# Substitutions in a minibinder against a Comamonadaceae thiol:disulfide interchange protein

The starting design is a 68-residue minibinder that sits against its target, a thiol:disulfide interchange protein from Comamonadaceae, mainly through its first helix and a long loop. All structures and binding outcomes described here come from computation, not measurement.

Target sequence: MNLRRRLLLATCTWGATATMVHAQTRRDDVAGRFKKIEGFDFDKLPLQDAITLVHGNGKRRIAVFSDPRCGHCQRVDKDLKAIGNVTVHVFLYPVLGEESVAKVRNILCSARPAMNWEQWIEKGIDPGAPAGRCDASALQRNAALGKRYDVSGTPTLIFGDGTRVPGAIRAAWIEQLLDAADRPQPTS

Starting binder sequence: NQDDYYYLFQYIFYEISKDKKYKYGDADGDGDGDDDDYFPPERIDLKELDENAEEYKRKAEEFRRRRQ

On the binder's first helix, Tyr5, Leu8, Phe9 and Ile12 line up along the target helix bearing Leu139, Gln140, Ala143 and Lys147. The binder loop from Asp37 to Glu42 forms backbone hydrogen bonds with target Arg170, Ala168 and Thr154. From the binder's third helix, Phe63 and Arg67 reach target Gln140 and Asp135, respectively.

Substitutions always refer to the binder. Each mutant is built from, and compared with, the parent sequence, meaning the best design up to that point.

## 1. R43K

Binder Arg43, in the loop, rests against target Ser152. Changing it to lysine gives a predicted loss, and the mutant cannot be placed reliably on the target. Since the positive charge is preserved, the shape or hydrogen bonding of arginine may matter.

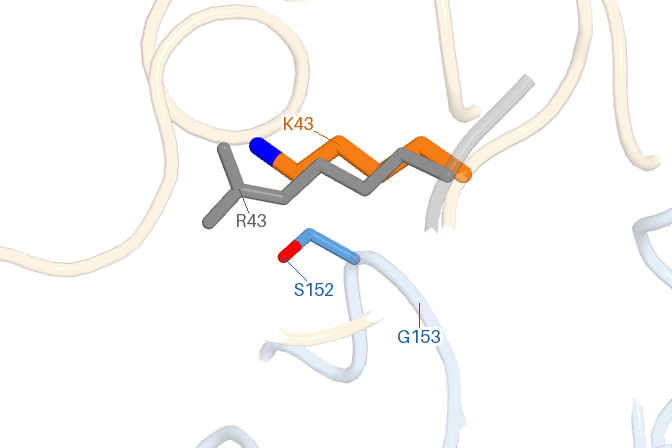
R43K near target Ser152 and Gly153, with the old side chain in gray, the new one in orange and target residues in blue. These views use one predicted model apiece and draw its polar contacts as dashes; the discussion ignores those that don't recur across predictions.

## 2. Y38M and E42L

Binder Tyr38 lies against target Phe34 and Pro166, hydrogen bonding to the latter's backbone. Binder Glu42 touches target Cys70, His72 and Leu96 and hydrogen bonds to the backbone of Gly71 and His72.

The pair is predicted to destabilize the complex, leaving the binding geometry uncertain. Neither replacement can reproduce the original side-chain hydrogen bonds, so either could be responsible.

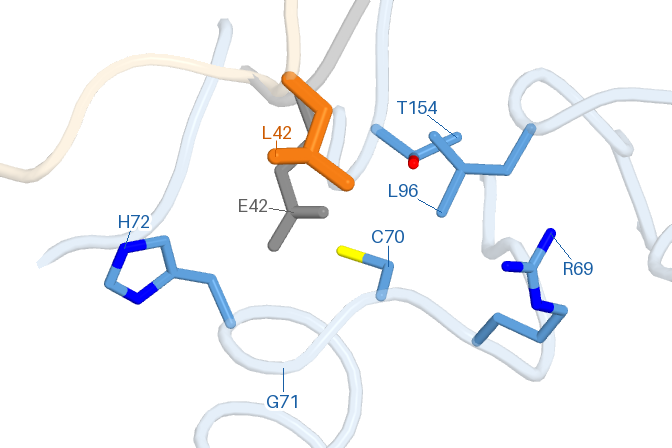
E42L with target Cys70, Gly71, His72, Leu96 and Thr154.

## 3. F9P and F39M

Binder Phe9 sits among target Tyr93, Pro94, Leu139 and Ala143, while binder Phe39 meets target His72 and Ala168. The result is a predicted loss, with no dependable model of the complex. Proline probably disturbs the first helix, although removing either aromatic ring could also contribute.

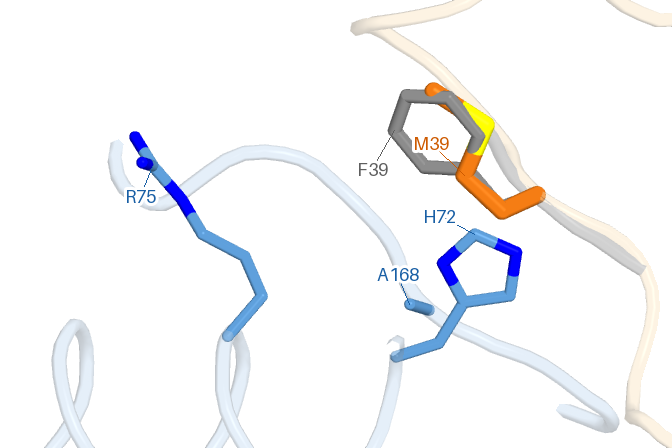
F39M beside target His72, Arg75 and Ala168.

## 4. F39V, E42Y and R67H

Binder Phe39 and Glu42 both touch target His72, and binder Arg67 forms a salt bridge with target Asp135. Together the substitutions bring a predicted loss, and the new contacts cannot be assigned with confidence. Valine offers less surface, tyrosine may fit the glutamate site poorly, and histidine is mostly uncharged, but these effects cannot be separated.

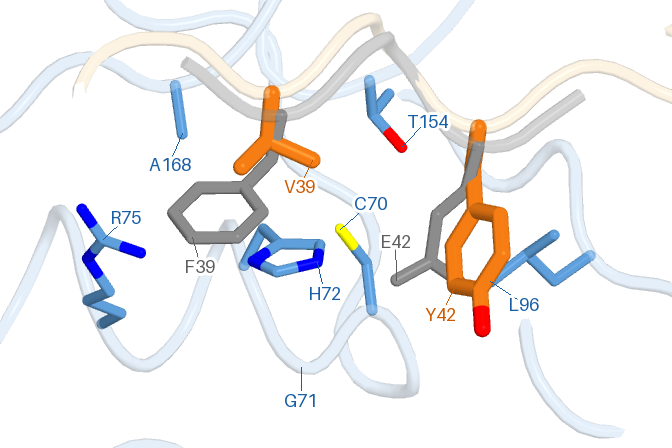
E42Y and F39V with target Cys70, Gly71, His72, Thr154 and Ala168.

## 5. E42L and F63L

Binder Glu42 hydrogen bonds to the target backbone at Gly71 and His72, and binder Phe63 leans on target Gln140. This mutant is predicted to destabilize the complex and has no well-defined placement, so the starting design remains the parent sequence.

Every mutant lacking Glu42 so far has fared worse. A carboxylate suits the exposed backbone NH groups at the start of a helix, which makes its removal a plausible cause, though it is never the only change.

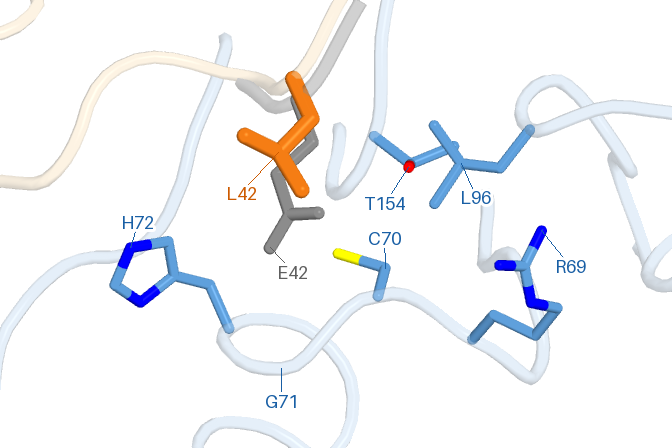
E42L beside target Arg69, Cys70, Gly71 and His72.

## 6. I44P

Binder Ile44, in the loop, only grazes target Val95. Proline here produces a large predicted gain, and the mutant becomes the parent sequence.

Pro44 now settles against that valine. Elsewhere, binder Phe13 reaches target Gly153, and target Gln140 gains a hydrogen bond from binder Arg67 while losing contact with binder Phe63. Proline restricts backbone rotation, so it may hold the loop in a shape that fits the target, as well as adding nonpolar contact.

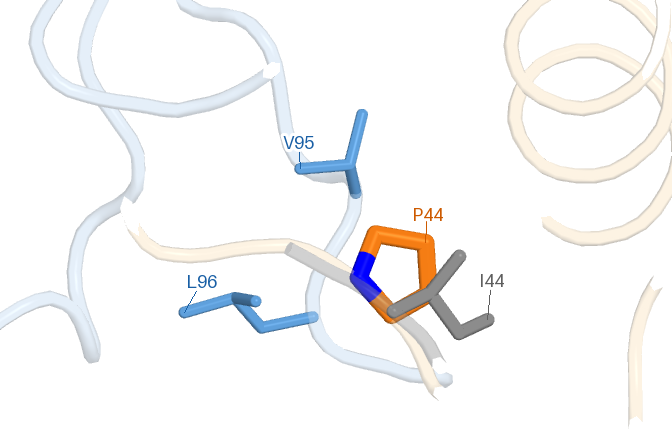
I44P next to target Val95 and Leu96.

## 7. D37Y

Binder Asp37 touches target Trp173 and engages target Arg170 through both a salt bridge and a backbone hydrogen bond. Tyrosine is predicted to destabilize the complex.

Tyr37 retains the backbone bond and touches both residues, but the salt bridge disappears and some contacts elsewhere rearrange. The likely lesson is that an aromatic ring does not make up for a negative charge beside this arginine.

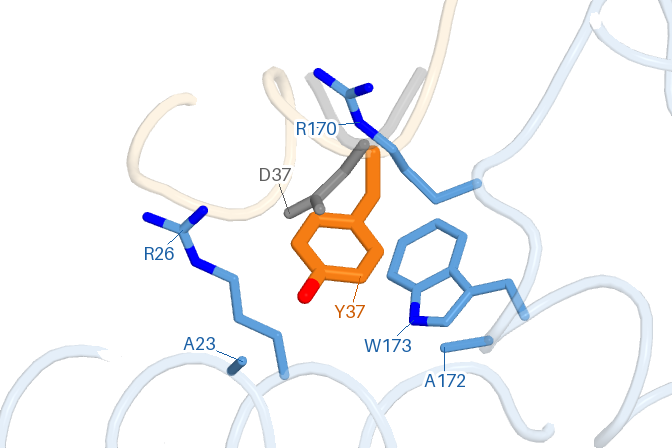
D37Y with target Arg170, Ala172 and Trp173.

## 8. F9I and E15K

Binder Phe9 contacts target Tyr93, Pro94, Leu139, Asn142 and Ala143, and binder Glu15 has a salt bridge to target Lys147. Predicted binding is essentially unchanged, and the parent sequence stays.

Ile9 reaches only target Leu139, and Lys15 has no lasting partner. Binder Phe13 picks up target Tyr93 and Pro94, which may compensate for the smaller side chain at position 9.

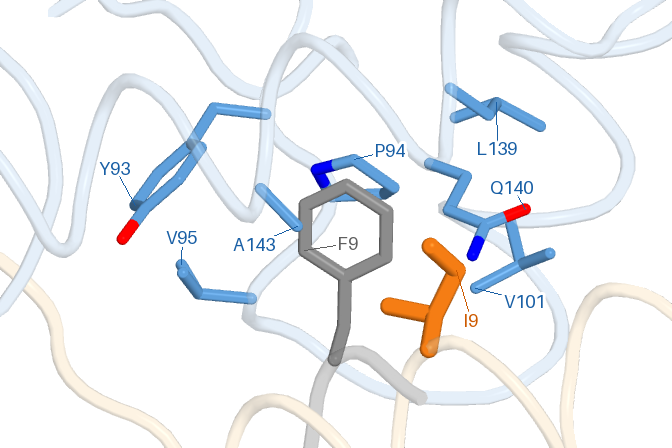
F9I among target Tyr93, Pro94, Leu139 and Ala143.

## 9. F9I, I16P and A60S

Binder Phe9 occupies the patch around target Tyr93 and Leu139, binder Ile16 touches target Lys147, and binder Ala60 makes no persistent target contact. A large predicted loss follows.

Ile9 again keeps only target Leu139, while Pro16 and Ser60 engage nothing steadily. Because F9I is tolerated in mutant 8, suspicion falls on a proline distorting the first helix, although I16P is not tested alone.

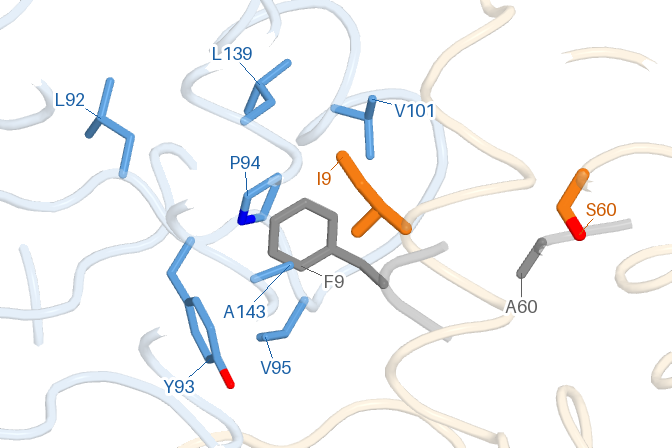
F9I and A60S, with target Tyr93, Pro94, Leu139 and Ala143.

## 10. D3K and R67S

Binder Asp3 lies close to target Glu98, another negative charge, and binder Arg67 hydrogen bonds to target Gln140. The substitutions are predicted to stabilize the complex, and both enter the parent sequence.

Lys3 forms a salt bridge with target Glu98, and Ser67 preserves the bond to Gln140. Binder Phe9 adds contact with target Val95, and binder Phe63 returns to target Gln140. Turning repulsion into attraction is an appealing explanation, but the serine may share the credit.

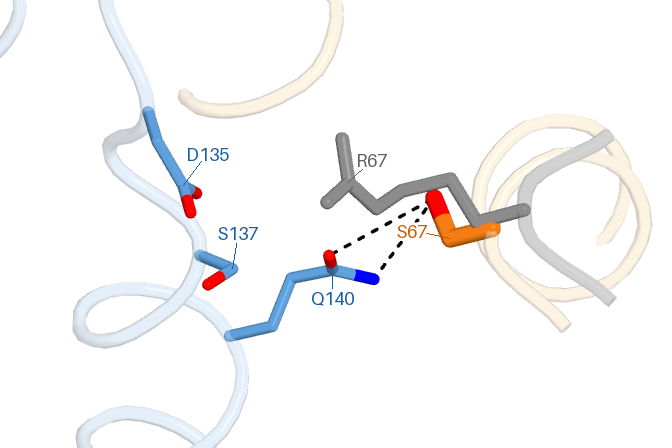
R67S near target Asp135, Ser137 and Gln140.

## 11. E15A, K20A and D37G

Binder Glu15 and Lys20 only brush target Lys147 and Asp150, respectively, while binder Asp37 pairs with target Arg170 and touches Trp173. The combination is predicted to destabilize the complex strongly.

The binder shifts on the target. Ala15 has no steady contact, Ala20 meets target Ser152, and Gly37 retains only the backbone bond to target Arg170. Losing the salt bridge while loosening the loop could explain much of this, in line with D37Y, though the alanines may contribute.

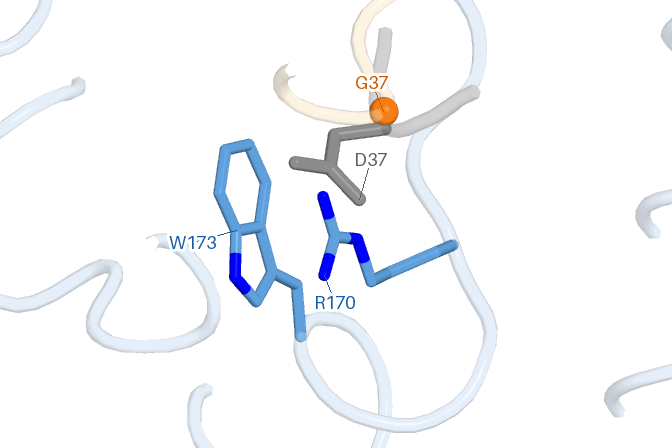
D37G beside target Arg170 and Trp173.

## 12. R64L and S67Q

On the binder's third helix, Arg64 skims target Gln140 and Ser67 hydrogen bonds to it. The prediction comes out about level, so neither substitution is kept here.

Leu64 rests on that glutamine, but Gln67 hardly reaches it and binder Phe63 loses touch with it. The added and lost contacts may simply cancel.

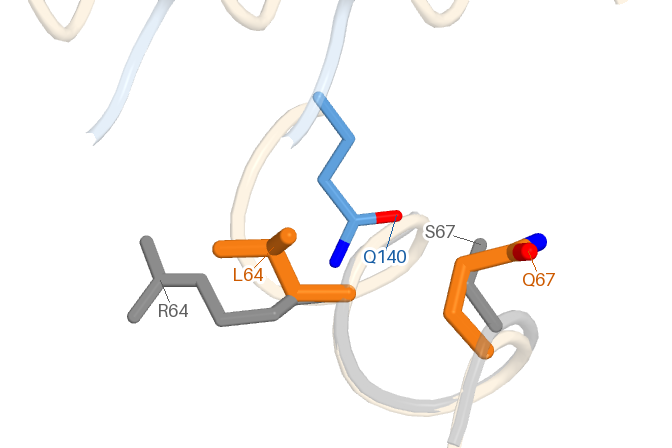
S67Q and R64L around target Gln140.

## 13. Q2M, D37W and E42T

Binder Gln2 touches target Val101 and Ala102. In the binder loop, Asp37 pairs with target Arg170 and Glu42 bonds to the backbone of target Gly71 and His72. Replacing all three yields a predicted loss.

Met2 adds target Arg105, Trp37 adds target Arg33, and Thr42 lies against target Leu96. The backbone-to-backbone bonds at binder positions 37 and 42 survive, but the salt bridge and the glutamate's side-chain hydrogen bonds do not. Extra packing appears unable to replace those polar interactions.

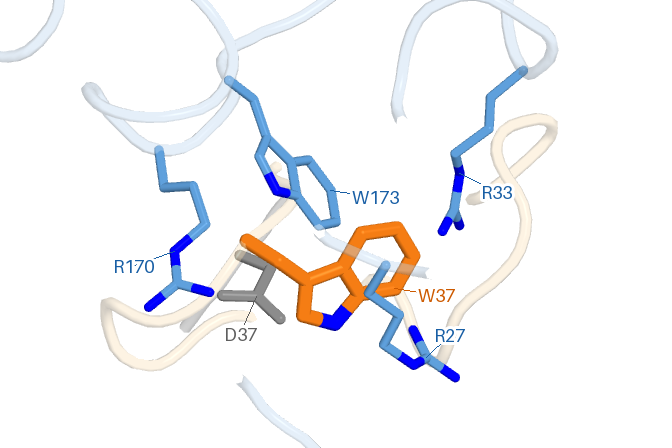
D37W with target Arg27, Arg33, Arg170 and Trp173.

## 14. P41F

Binder Pro41 nestles against target Gly153, Thr154, Pro166 and Gly167. With phenylalanine, the predicted loss is large.

Phe41 keeps these neighbors and adds target Ser152, but binder Tyr22 loses that serine and binder Glu42 loses its bond to the backbone of target His72. The bulkier residue probably crowds a close-fitting site while removing proline's restraint on the loop.

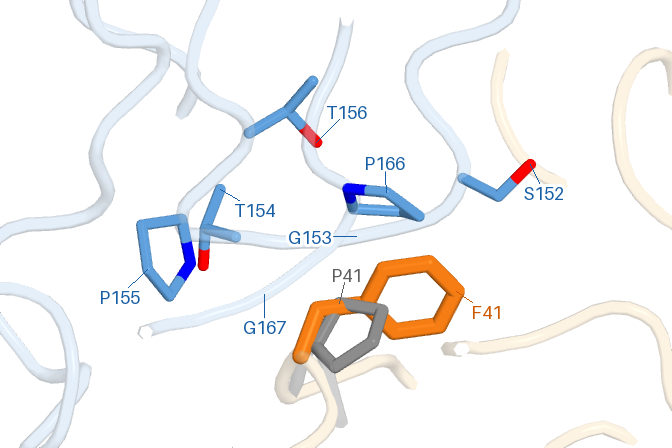
P41F against target Ser152, Gly153, Thr154, Pro166 and Gly167.

## 15. N1S and F9W

Binder Asn1 has marginal contact with target Arg105, and binder Phe9 sits among target Tyr93, Pro94, Val95, Leu139 and Ala143. This pair is predicted to destabilize the complex.

Ser1 has no stable partner, and Trp9 trades target Val95 for Asn142. Binder Leu8 leaves target Ala143, and binder Gln10 and Glu42 lose hydrogen bonds to target Val95 and His72, respectively. Tryptophan may be too large to let its neighbors seat properly, though its effect is not isolated.

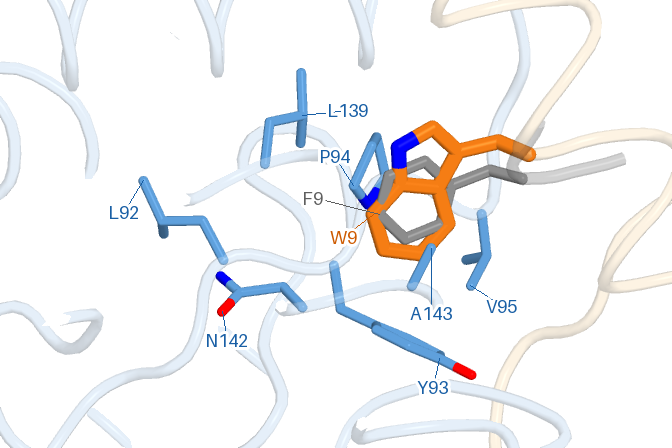
F9W among target Tyr93, Pro94, Val95, Leu139, Asn142 and Ala143.

## 16. K3N, I12F and D32Q

Binder Lys3 pairs with target Glu98, binder Ile12 lies on target Ala143 and Lys147, and binder Asp32 has no regular target contact. There is no appreciable predicted change, and the parent sequence is retained.

Asn3 hydrogen bonds to target Glu98, Phe12 additionally reaches target Ala144, and Gln32 remains unengaged. Avoiding repulsion at position 3 may matter more than making a salt bridge, unless the other substitutions mask a cost.

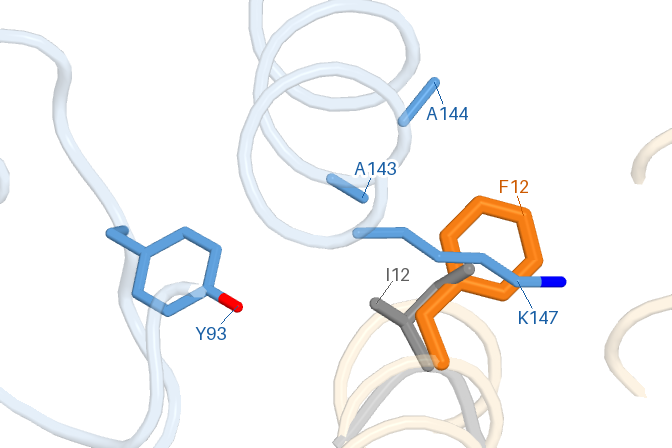
I12F beside target Ala143, Ala144 and Lys147.

## 17. Q2A, F13L and R64L

Binder Gln2 contacts target Val101 and Ala102, binder Phe13 touches target Ser152, and binder Arg64 just reaches target Gln140. The mutant shows a predicted gain and becomes the parent sequence.

Ala2 makes only faint contact, Leu13 spans target Tyr93, Val95 and Ser152, and Leu64 rests on target Gln140. Binder Arg43 gives up a hydrogen bond to the backbone of target Ser152. Since R64L also appears in the neutral mutant 12, a better nonpolar fit at position 13 is a reasonable but unproven explanation.

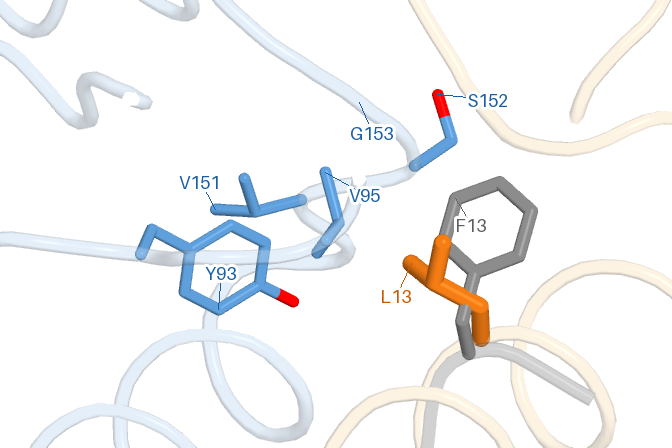
F13L with target Tyr93, Val95 and Ser152.

## 18. I16F and P40E

Binder Ile16 touches target Lys147, Asp150, Val151 and Ser152, while binder Pro40 grazes target Pro166 and Gly167. Predicted stability stays about the same, and the substitutions are not carried forward.

Phe16 loses target Lys147 but keeps the rest, and Glu40 only skims target His72 and Gly167. Binder Tyr22 gains a hydrogen bond to target Asp150, while binder Glu42 loses contact with target Leu96. These small exchanges plausibly balance.

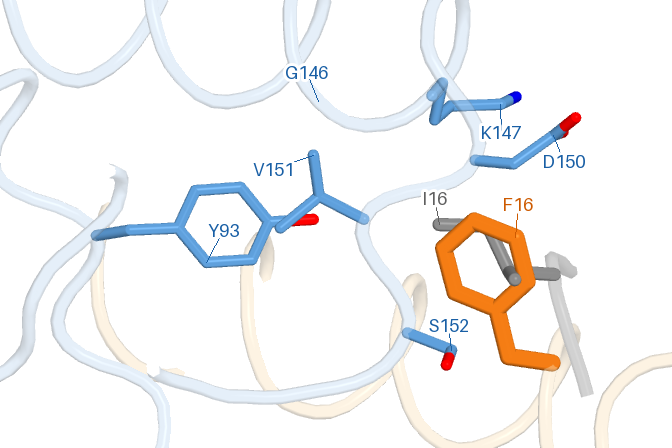
I16F near target Lys147, Asp150, Val151 and Ser152.

## The final design

The best design overall is mutant 17, which carries Q2A, D3K, F13L, I44P, R64L and R67S. It represents a large predicted gain over the start, and its interface is modelled with confidence.

Final binder sequence: NAKDYYYLFQYILYEISKDKKYKYGDADGDGDGDDDDYFPPERPDLKELDENAEEYKRKAEEFLRRSQ

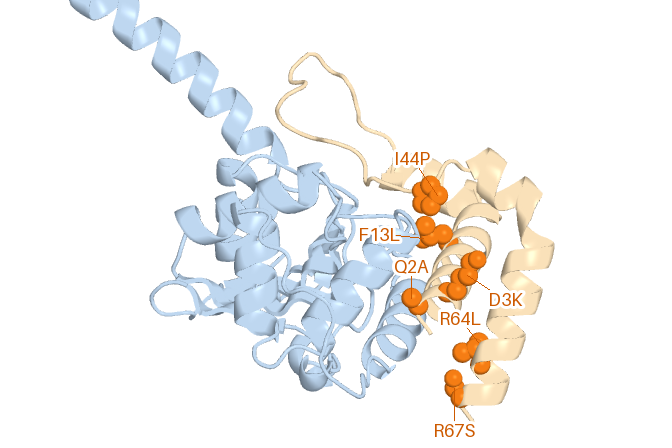
The whole final complex, with the target in pale blue, the binder in pale orange and side chains that differ from the start as orange spheres.

## What this target wants from a binder

The predictions favor a restrained binder loop that pairs with the target backbone at Thr154, Ala168 and Arg170. Its preferred side chains are acidic at position 37, facing target Arg170, and at 42, facing the backbone of target Gly71 and His72. Proline is favored at 41 and 44, and arginine over lysine at 43. Aromatics remain at 38 and 39, though neither is varied alone.

Along the binder's first helix, the predictions favor nonpolar side chains at 9, 12, 13 and 16, covering target Tyr93, Val95, Leu139, Ala143 and Ser152. The best combination has phenylalanine at 9 and leucine at 13. A positive or neutral polar residue at binder position 3 suits target Glu98, and the third helix can meet target Gln140 through packing and hydrogen bonding.

The predictions argue against proline within the first helix, removal of the carboxylates at 37 and 42, and oversized residues at 41 and probably 9. Added bulk appears to be a poor trade when it costs the loop its salt bridge or hydrogen bonds.